Client: The target is a flavodoxin family protein from an unclassified Sphingomonas.

Its sequence is: MAAGDERTRRITLISGSARTDGHTGALVAYLSGKLGARAQHVDLSTLTVAPFDYARHDDRDDFRSVVTMMLESQDIVFATPVYWYAMSAPLKAFFDRLTDLLLDPVDRTSGRALAGRSVWLLATGADRSMPPGFEVPFKRTARYFRMVWRQSFYVEWINGAPLPPAGRAEMDKLANLIIAQ

The starting antibody Fv is: VH: DVQLQESGPSLVKPSQTLSLTCSVTGDEVELDYWSWIRKFPGNRLEYMGYVIFEGITGYNPSLKSRISITRDTSKNQYYLDLNSVTTEDTATYYCANDPFYYWGQGTLVTVSA VL: DIVLTQSPATLSVTPGNSVSLSCRASQSIDKYLHWYQQKSHESPRLLIKYASELHSGIPSRFRGRGRGTRFRLSINSVETEDFGMYFCQQIRSNNYTFGGGTKLEIK

Folding the sequences together gives this model.
Amino acid sequence: MAAGDERTRRITLISGSARTDGHTGALVAYLSGKLGARAQHVDLSTLTVAPFDYARHDDRDDFRSVVTMMLESQDIVFATPVYWYAMSAPLKAFFDRLTDLLLDPVDRTSGRALAGRSVWLLATGADRSMPPGFEVPFKRTARYFRMVWRQSFYVEWINGAPLPPAGRAEMDKLANLIIAQ
Amino acid sequence: DVQLQESGPSLVKPSQTLSLTCSVTGDEVELDYWSWIRKFPGNRLEYMGYVIFEGITGYNPSLKSRISITRDTSKNQYYLDLNSVTTEDTATYYCANDPFYYWGQGTLVTVSA
Amino acid sequence: DIVLTQSPATLSVTPGNSVSLSCRASQSIDKYLHWYQQKSHESPRLLIKYASELHSGIPSRFRGRGRGTRFRLSINSVETEDFGMYFCQQIRSNNYTFGGGTKLEIK
Repeated sequence: MAAGDERTRRITLISGSARTDGHTGALVAYLSGKLGARAQHVDLSTLTVAPFDYARHDDRDDFRSVVTMMLESQDIVFATPVYWYAMSAPLKAFFDRLTDLLLDPVDRTSGRALAGRSVWLLATGADRSMPPGFEVPFKRTARYFRMVWRQSFYVEWINGAPLPPAGRAEMDKLANLIIAQ
Repeated sequence: DVQLQESGPSLVKPSQTLSLTCSVTGDEVELDYWSWIRKFPGNRLEYMGYVIFEGITGYNPSLKSRISITRDTSKNQYYLDLNSVTTEDTATYYCANDPFYYWGQGTLVTVSA
Repeated sequence: DIVLTQSPATLSVTPGNSVSLSCRASQSIDKYLHWYQQKSHESPRLLIKYASELHSGIPSRFRGRGRGTRFRLSINSVETEDFGMYFCQQIRSNNYTFGGGTKLEIK
């Protein structure tokens, strides 16, 4: 964090899951604690981000405020459970809405301003490993906006269990990599 | 270094289709906005349209029924087709990215019998 | 459609003097205006983006200002290499329109 400016957030954690108190939320809360004042958290499940629509959206929903938070940060972490081999529906709705940054010339300036920011992925599921190809949509979307894809992290976490020590270790590693930049 | 280069015929007959190619080096056609602009005799510039992600296009309304902008990401090229040309389509045609940081050198296309 | 009107159509200047070129939009385009230079037999060259931002590699003698409907391009101490056509372009709406141009010529 820049010295003396606590209002400037350097890292935005964007999570989407079926509920706020699930495994994804717990991992993001742990990671946010490690990152401290550097981090701000966006939980898409608590926001209104309408599905993408080619008809003009004049809605004052939360999409633009999330983009604004991303633009305030050097690092973006997307956090999602694995649902049917893919990102969660809330996160997918947000990703679809990124199309808005391509269509209106004013919004294009926001989309272009994402360039150079780092992108990280955190996924969790009950299987031992992340599904093959799970990260491809994140990597390709990051590349489209000329952001810097860093890497993905996966935490095996069986429903009903406490946060596994391996999960904390992965979040410690992720936090350290972000800070070391 | 991003470079754009127009290629195609310098002479086209009225009622035919004008077809131009823009070859891009130093960037990927898949990842950006790619536009065509033309300059008429008398120094009037006209934005013609663009192609972007997934082949989405936007066209100048005055050209909408005659214009097609397409791309081939495997060749790192994008294309202009302008149908049913008349002598009023005589112009220097440029390819450019959006927001217009890089332009091709331009190619003069004359439409005459 | 957003119409851009540039004035004057021609501006004659002795090198070393300063000039100002005008561009007016038919409706507000906020800061969404670019300025270009085009010399004979060359492609347009972006000078100023978003009304006032100097594009990379452009000499600091070029300066843009304005917002809304009235915009100006200033050139301090015109050099011989500056002669040519100057165009403004609105990028507020997807049917990007250009002004008719100002010819800067040696007096």

What is the site like?

Consultant: It is mostly helical, with a hydrophobic patch (L102, L103, P105, V106, Y144) among arginines R108, R112, R140, R143 and R146. All structures and outcomes here are computed, and only experiments could confirm them. Numbering is sequential along each chain; binder residues carry VH or VL, and the rest are the target's.

Client: What happens in the first round, with VL Y to P at position 32?

Consultant: It is far inferior by the score. This CDR-L1 tyrosine rests against V106, and the mutant has no reliable pose. Proline probably costs that packing and may distort the loop.

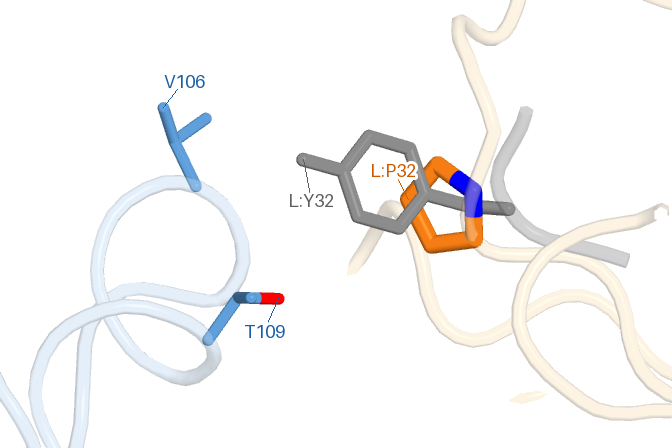
VL Y to P at position 32 near V106 and T109, with the old side chain gray, the new orange and the target's residues blue. Throughout, dashed lines are the polar contacts of just the one model drawn; a bond that most other predictions lack is treated as absent in the text.

Client: And VL N to E at position 94?

Consultant: That is also far inferior to the start. The CDR-L3 asparagine touches P105 and hydrogen-bonds to R108 and the L103 backbone. The mutant's placement is uncertain; glutamate, longer and unable to donate hydrogen bonds, may fit poorly despite the nearby arginine.

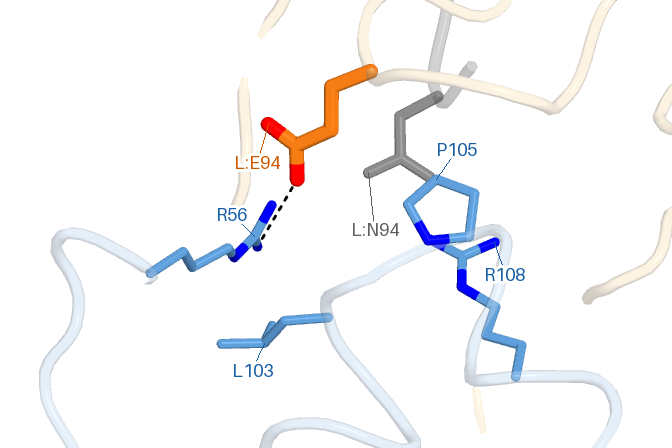
VL N to E at position 94, beside L103, P105 and R108.

Client: What about VH L to Q at position 31 and Y to I at 33, with VL Y to G at 32?

Consultant: By the score, this is far inferior. VH L31 lies against R143 and Y144, VH Y33 against L102, R108 and R112, and VL Y32 against V106. No dependable pose emerges, and the mutations' effects cannot be separated.

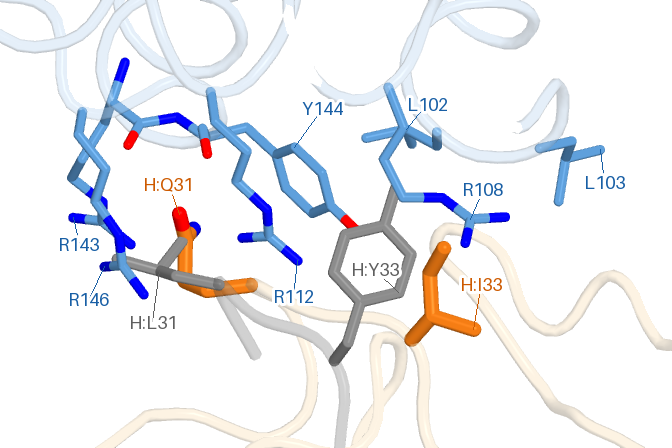
VH L to Q at position 31 and Y to I at 33, near L102, R108 and Y144.

Client: And VH Y to T at position 33 alone?

Consultant: It is superior by the score and becomes the best design so far. The CDR-H1 tyrosine hydrogen-bonds to R108 and the L102 backbone, whereas threonine only grazes R108 and R112. Meanwhile, VH L31 gains packing with R146, and VL Y96 with P105. Removing the bulky ring may let the interface settle, since the local contacts alone do not explain the gain.

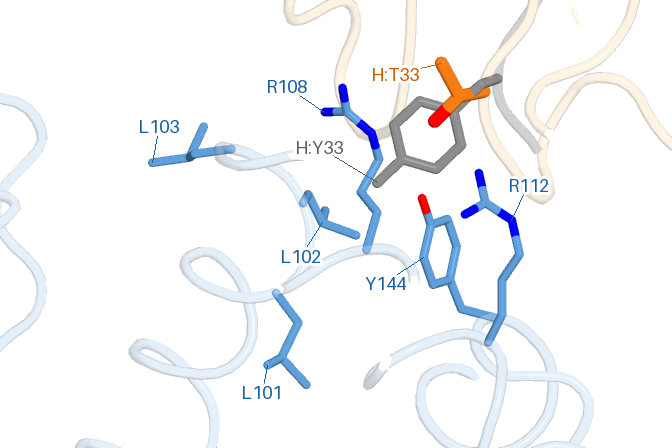
VH Y to T at position 33, among L102, R108 and R112.

Client: Next, VH D to G at position 32, T to H at 33 and D to E at 98?

Consultant: The combination is superior, and all three carry forward. Glycine gives up salt bridges to R112 and R146 and just brushes Y144. Histidine restores the L102 backbone hydrogen bond and packs against L102 and R108. In CDR-H3, glutamate keeps the R108 salt bridge but loses the bonds to R112, while VH Y50 gains packing with R108. A compact polar ring may suit this mixed surface, though no mutation is isolated.

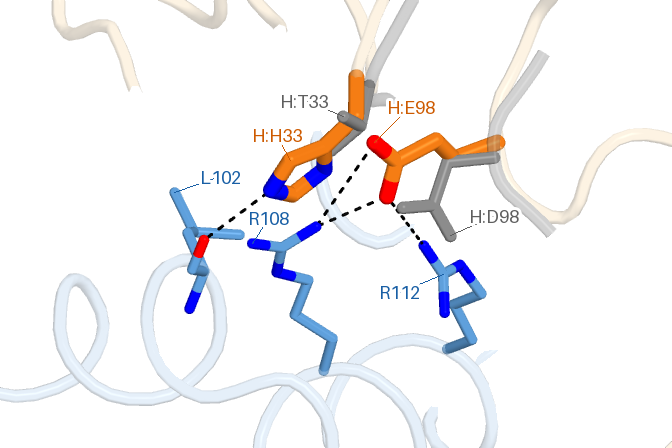
VH T to H at position 33 and D to E at 98, with L102, R108 and R112.

Client: How about VH E to D at position 28 and Y to D at 101, with VL Y to M at 96?

Consultant: They are about level by the score, so none is kept. Either acid at VH 28 pairs with R143, and neither residue at VH 101 makes lasting contact. Methionine retains the P105 packing but lacks tyrosine's hydrogen bond to R108. Elsewhere, VH L31 leaves R143, VH E98 packs against R108, and hydrogen bonds join VH G32 to Y144 and VL N94 to L103. Gains and losses may cancel.

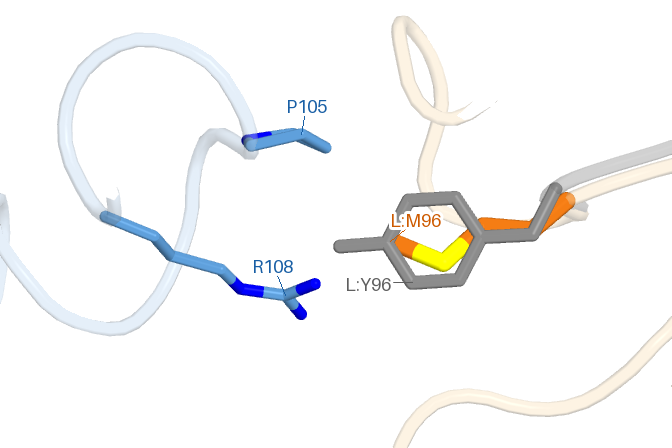
VL Y to M at position 96, beside P105 and R108.

Client: And VH I to F at position 52, with VL I to V at 91 and Y to M at 96?

Consultant: This is superior by the score, making it the best design so far. In CDR-H2, isoleucine reaches only L102, while phenylalanine also covers L103. VL 91 still just skims P105, and methionine again keeps P105 but drops R108. The VH G32 bond to Y144 and VH E98 packing with R108 reappear. Broader hydrophobic coverage is a plausible cause, but the credit belongs to the set.

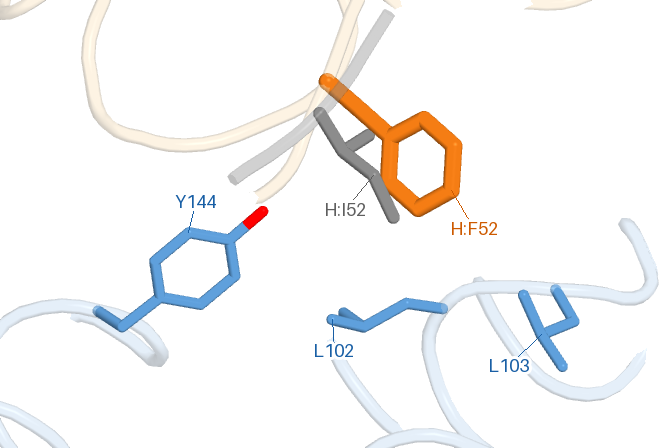
VH I to F at position 52, near L102, L103 and Y144.

Client: What of VH E to Q at position 28 and Y to W at 50, with VL N to L at 94?

Consultant: The result is far inferior, with no trustworthy pose. VH E28 pairs with R143, and both VH Y50 and VL N94 hydrogen-bond to R108. The replacements probably deprive these arginines of suitable partners.

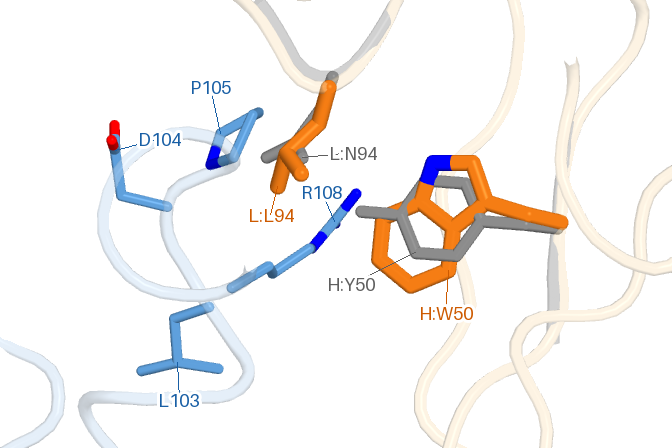
VL N to L at position 94 and VH Y to W at 50, overlaid on the earlier pose near P105 and R108.

Client: Then VH D to Q at position 27 and E to Y at 98, with VL R to Y at 92?

Consultant: By the score, they are far inferior. VH D27 forms a salt bridge with R146, VH E98 now with both R108 and R112, and VL R92 with D104. New contacts are uncertain, but neutral side chains cannot preserve those charge pairs.

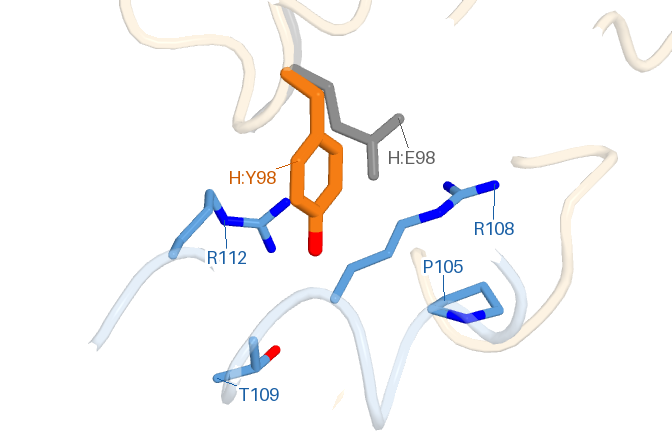
VH E to Y at position 98, overlaid on the earlier pose near R108 and R112.

Client: And VH L to A at position 31 and G to V at 32, with VL Y to G at 50?

Consultant: This round is far inferior too, and its pose is unresolved. VH L31 nestles against R143, Y144 and R146, the VH G32 backbone bonds to Y144, and VL Y50 bonds to R112. The truncations probably remove contacts, while valine may crowd the loop.

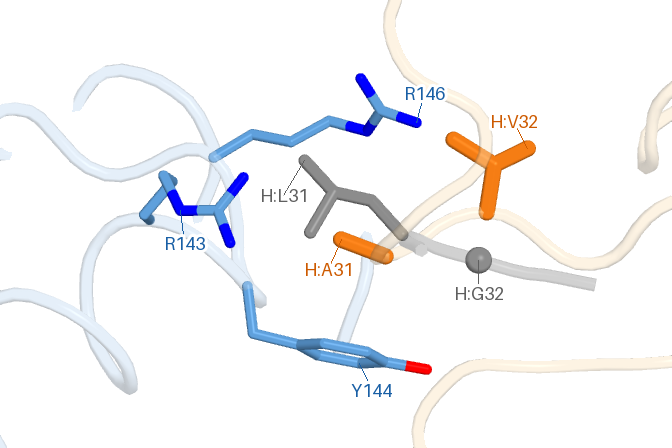
VH L to A at position 31 and G to V at 32, overlaid on the earlier pose near R143, Y144 and R146.

Client: What does VH I to R at position 56 do?

Consultant: It makes the design far inferior by the score. Isoleucine hardly reaches Y54, so lost contact explains little. Arginine may be repelled by this positive site, though there is no credible pose to show it.

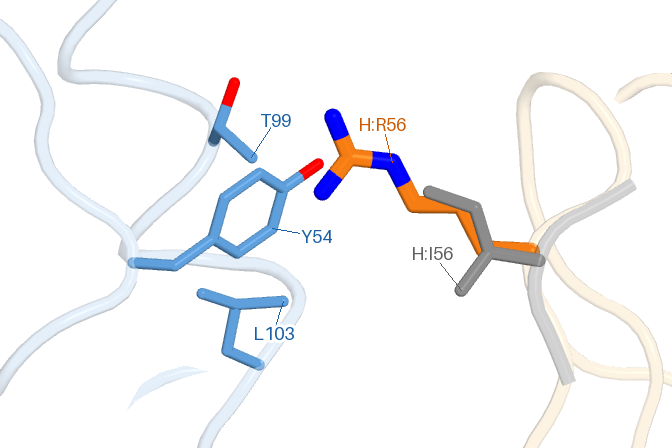
VH I to R at position 56, overlaid on the earlier pose near Y54 and L103.

Client: And VH E to D at position 28 by itself?

Consultant: It roughly ties with the best design so far and is not kept. Both acids form the R143 salt bridge, suggesting that length matters little here.

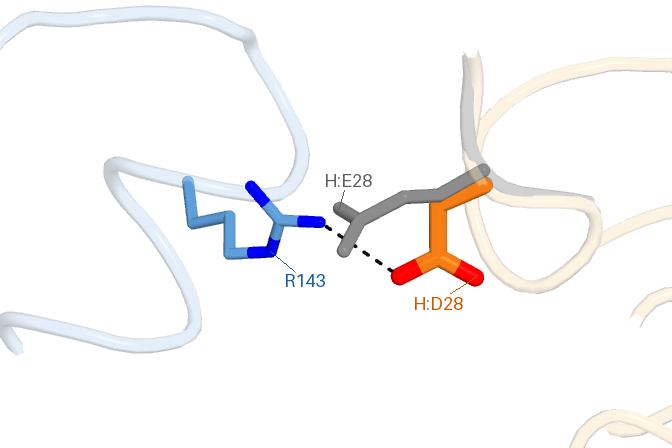
VH E to D at position 28, beside R143.

Client: How about VH D to E at position 27, E to Q at 30 and F to V at 52?

Consultant: That is inferior by the score. VH 27 still pairs with R146, but glutamine trades salt bridges to R140 and R143 for a faint touch on Y144. Valine holds L102 and loses L103, which VH I56 picks up, and VH L31 loses R146. Reduced charge pairing and a smaller hydrophobe may both contribute.

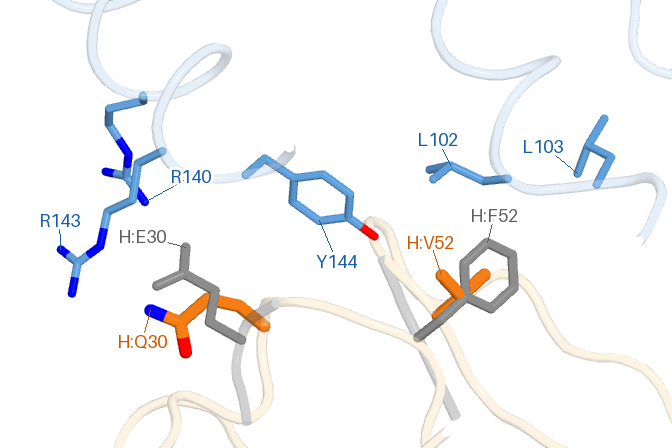
VH F to V at position 52 and E to Q at 30, with L102, L103, R140 and R143.

Client: And VH D to Y at position 27, F to I at 52 and I to D at 56?

Consultant: Together they are far inferior, and the variant cannot be placed reliably. It removes the acid facing R146 and the ring covering L102 and L103, and adds a charge near Y54. Any of these could hurt.

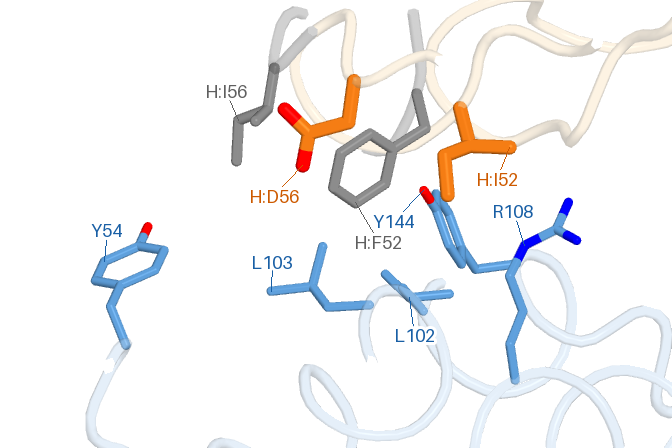
VH F to I at position 52 and I to D at 56, near Y54, L102 and L103.

Client: What about VH F to N at position 52, F to S at 53 and E to T at 98?

Consultant: The score marks this as far inferior. The phenylalanines cover L102, L103 and Y144, and the glutamate pairs with R108 and R112. No convincing pose remains; small, neutral polar residues probably serve neither role.

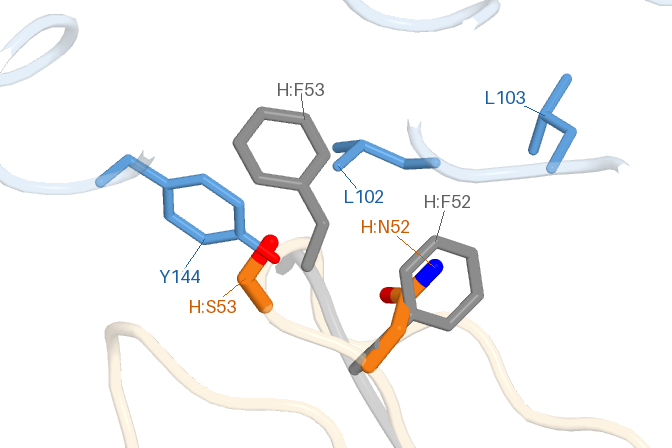
VH F to N at position 52 and F to S at 53, overlaid on the earlier pose near L102, L103 and Y144.

Client: Then VH D to E at position 27 and P to D at 99, with VL V to L at 91?

Consultant: This comes out far inferior, with no clear pose. Beforehand, VH D27 pairs with R146, VH P99 leans on R112, and VL V91 grazes P105. Since VH E27 keeps its salt bridge in an earlier round, the other two mutations look more suspect; the proline may help shape CDR-H3.

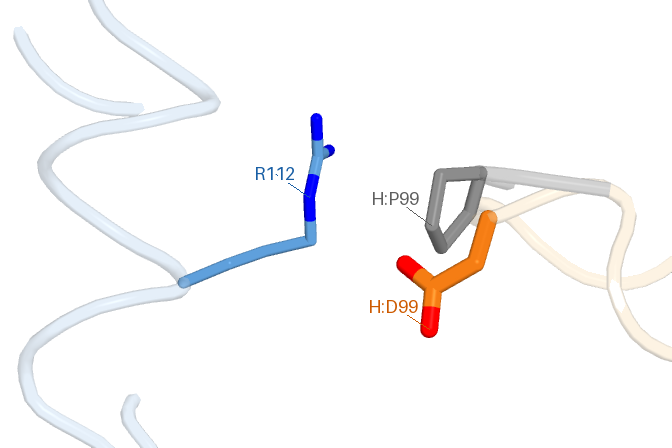
VH P to D at position 99, overlaid on the earlier pose beside R112.

Client: And VH H to Y at position 33, F to I at 52 and E to D at 98?

Consultant: These reversions are far inferior by the score. Histidine bonds to the L102 backbone and R108, phenylalanine spans L102 and L103, and glutamate bridges R108 and R112. The new contacts are uncertain, but the result fits the earlier gains made by replacing those starting residues.

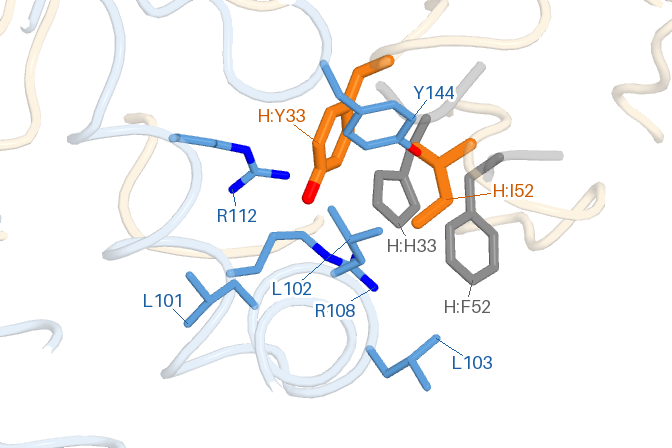
VH H to Y at position 33 and F to I at 52, among L102, L103 and R108.

Client: Which design is best overall?

Consultant: The one from round seven, which is far superior to the start by the score and has a confidently predicted interface. Its new residues are VH G32, H33, F52 and E98, and VL V91 and M96.

Its sequence is: VH: DVQLQESGPSLVKPSQTLSLTCSVTGDEVELGHWSWIRKFPGNRLEYMGYVFFEGITGYNPSLKSRISITRDTSKNQYYLDLNSVTTEDTATYYCANEPFYYWGQGTLVTVSA VL: DIVLTQSPATLSVTPGNSVSLSCRASQSIDKYLHWYQQKSHESPRLLIKYASELHSGIPSRFRGRGRGTRFRLSINSVETEDFGMYFCQQVRSNNMTFGGGTKLEIK

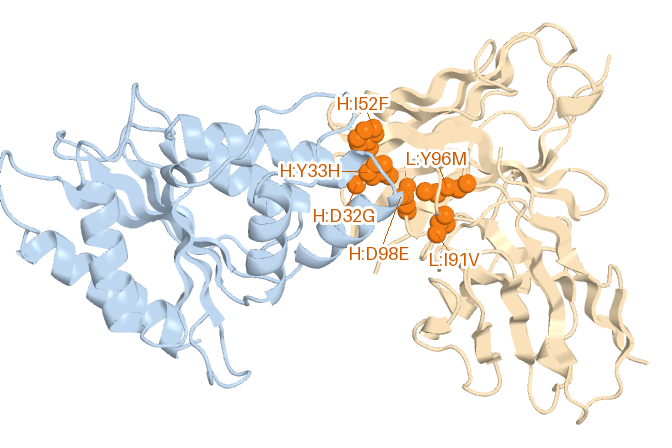
The final complex, with the target pale blue, the binder pale orange and side chains that differ from the start as orange spheres.

Client: So what does this target want from a binder?

Consultant: The predictions favor acids facing the arginines: VH D27, E28 and E30 toward R146, R143 and R140, and VH E98 between R108 and R112. Either acid serves at VH 28. They favor hydrophobic cover from VH L31, F52 and F53 over L102, L103 and Y144, and from VL Y32 and M96 over V106 and P105. Around R108, the preferred design offers hydrogen-bonding side chains at VH H33, VH Y50 and VL N94, while VL R92 pairs with D104.

They disfavor proline at VL 32, glutamate at VL 94, arginine at VH 56 and, less severely, tyrosine at VH 33. Neutralizing the salt bridges or shrinking the aromatic cover is also expected to weaken binding, although that evidence comes from combined mutations.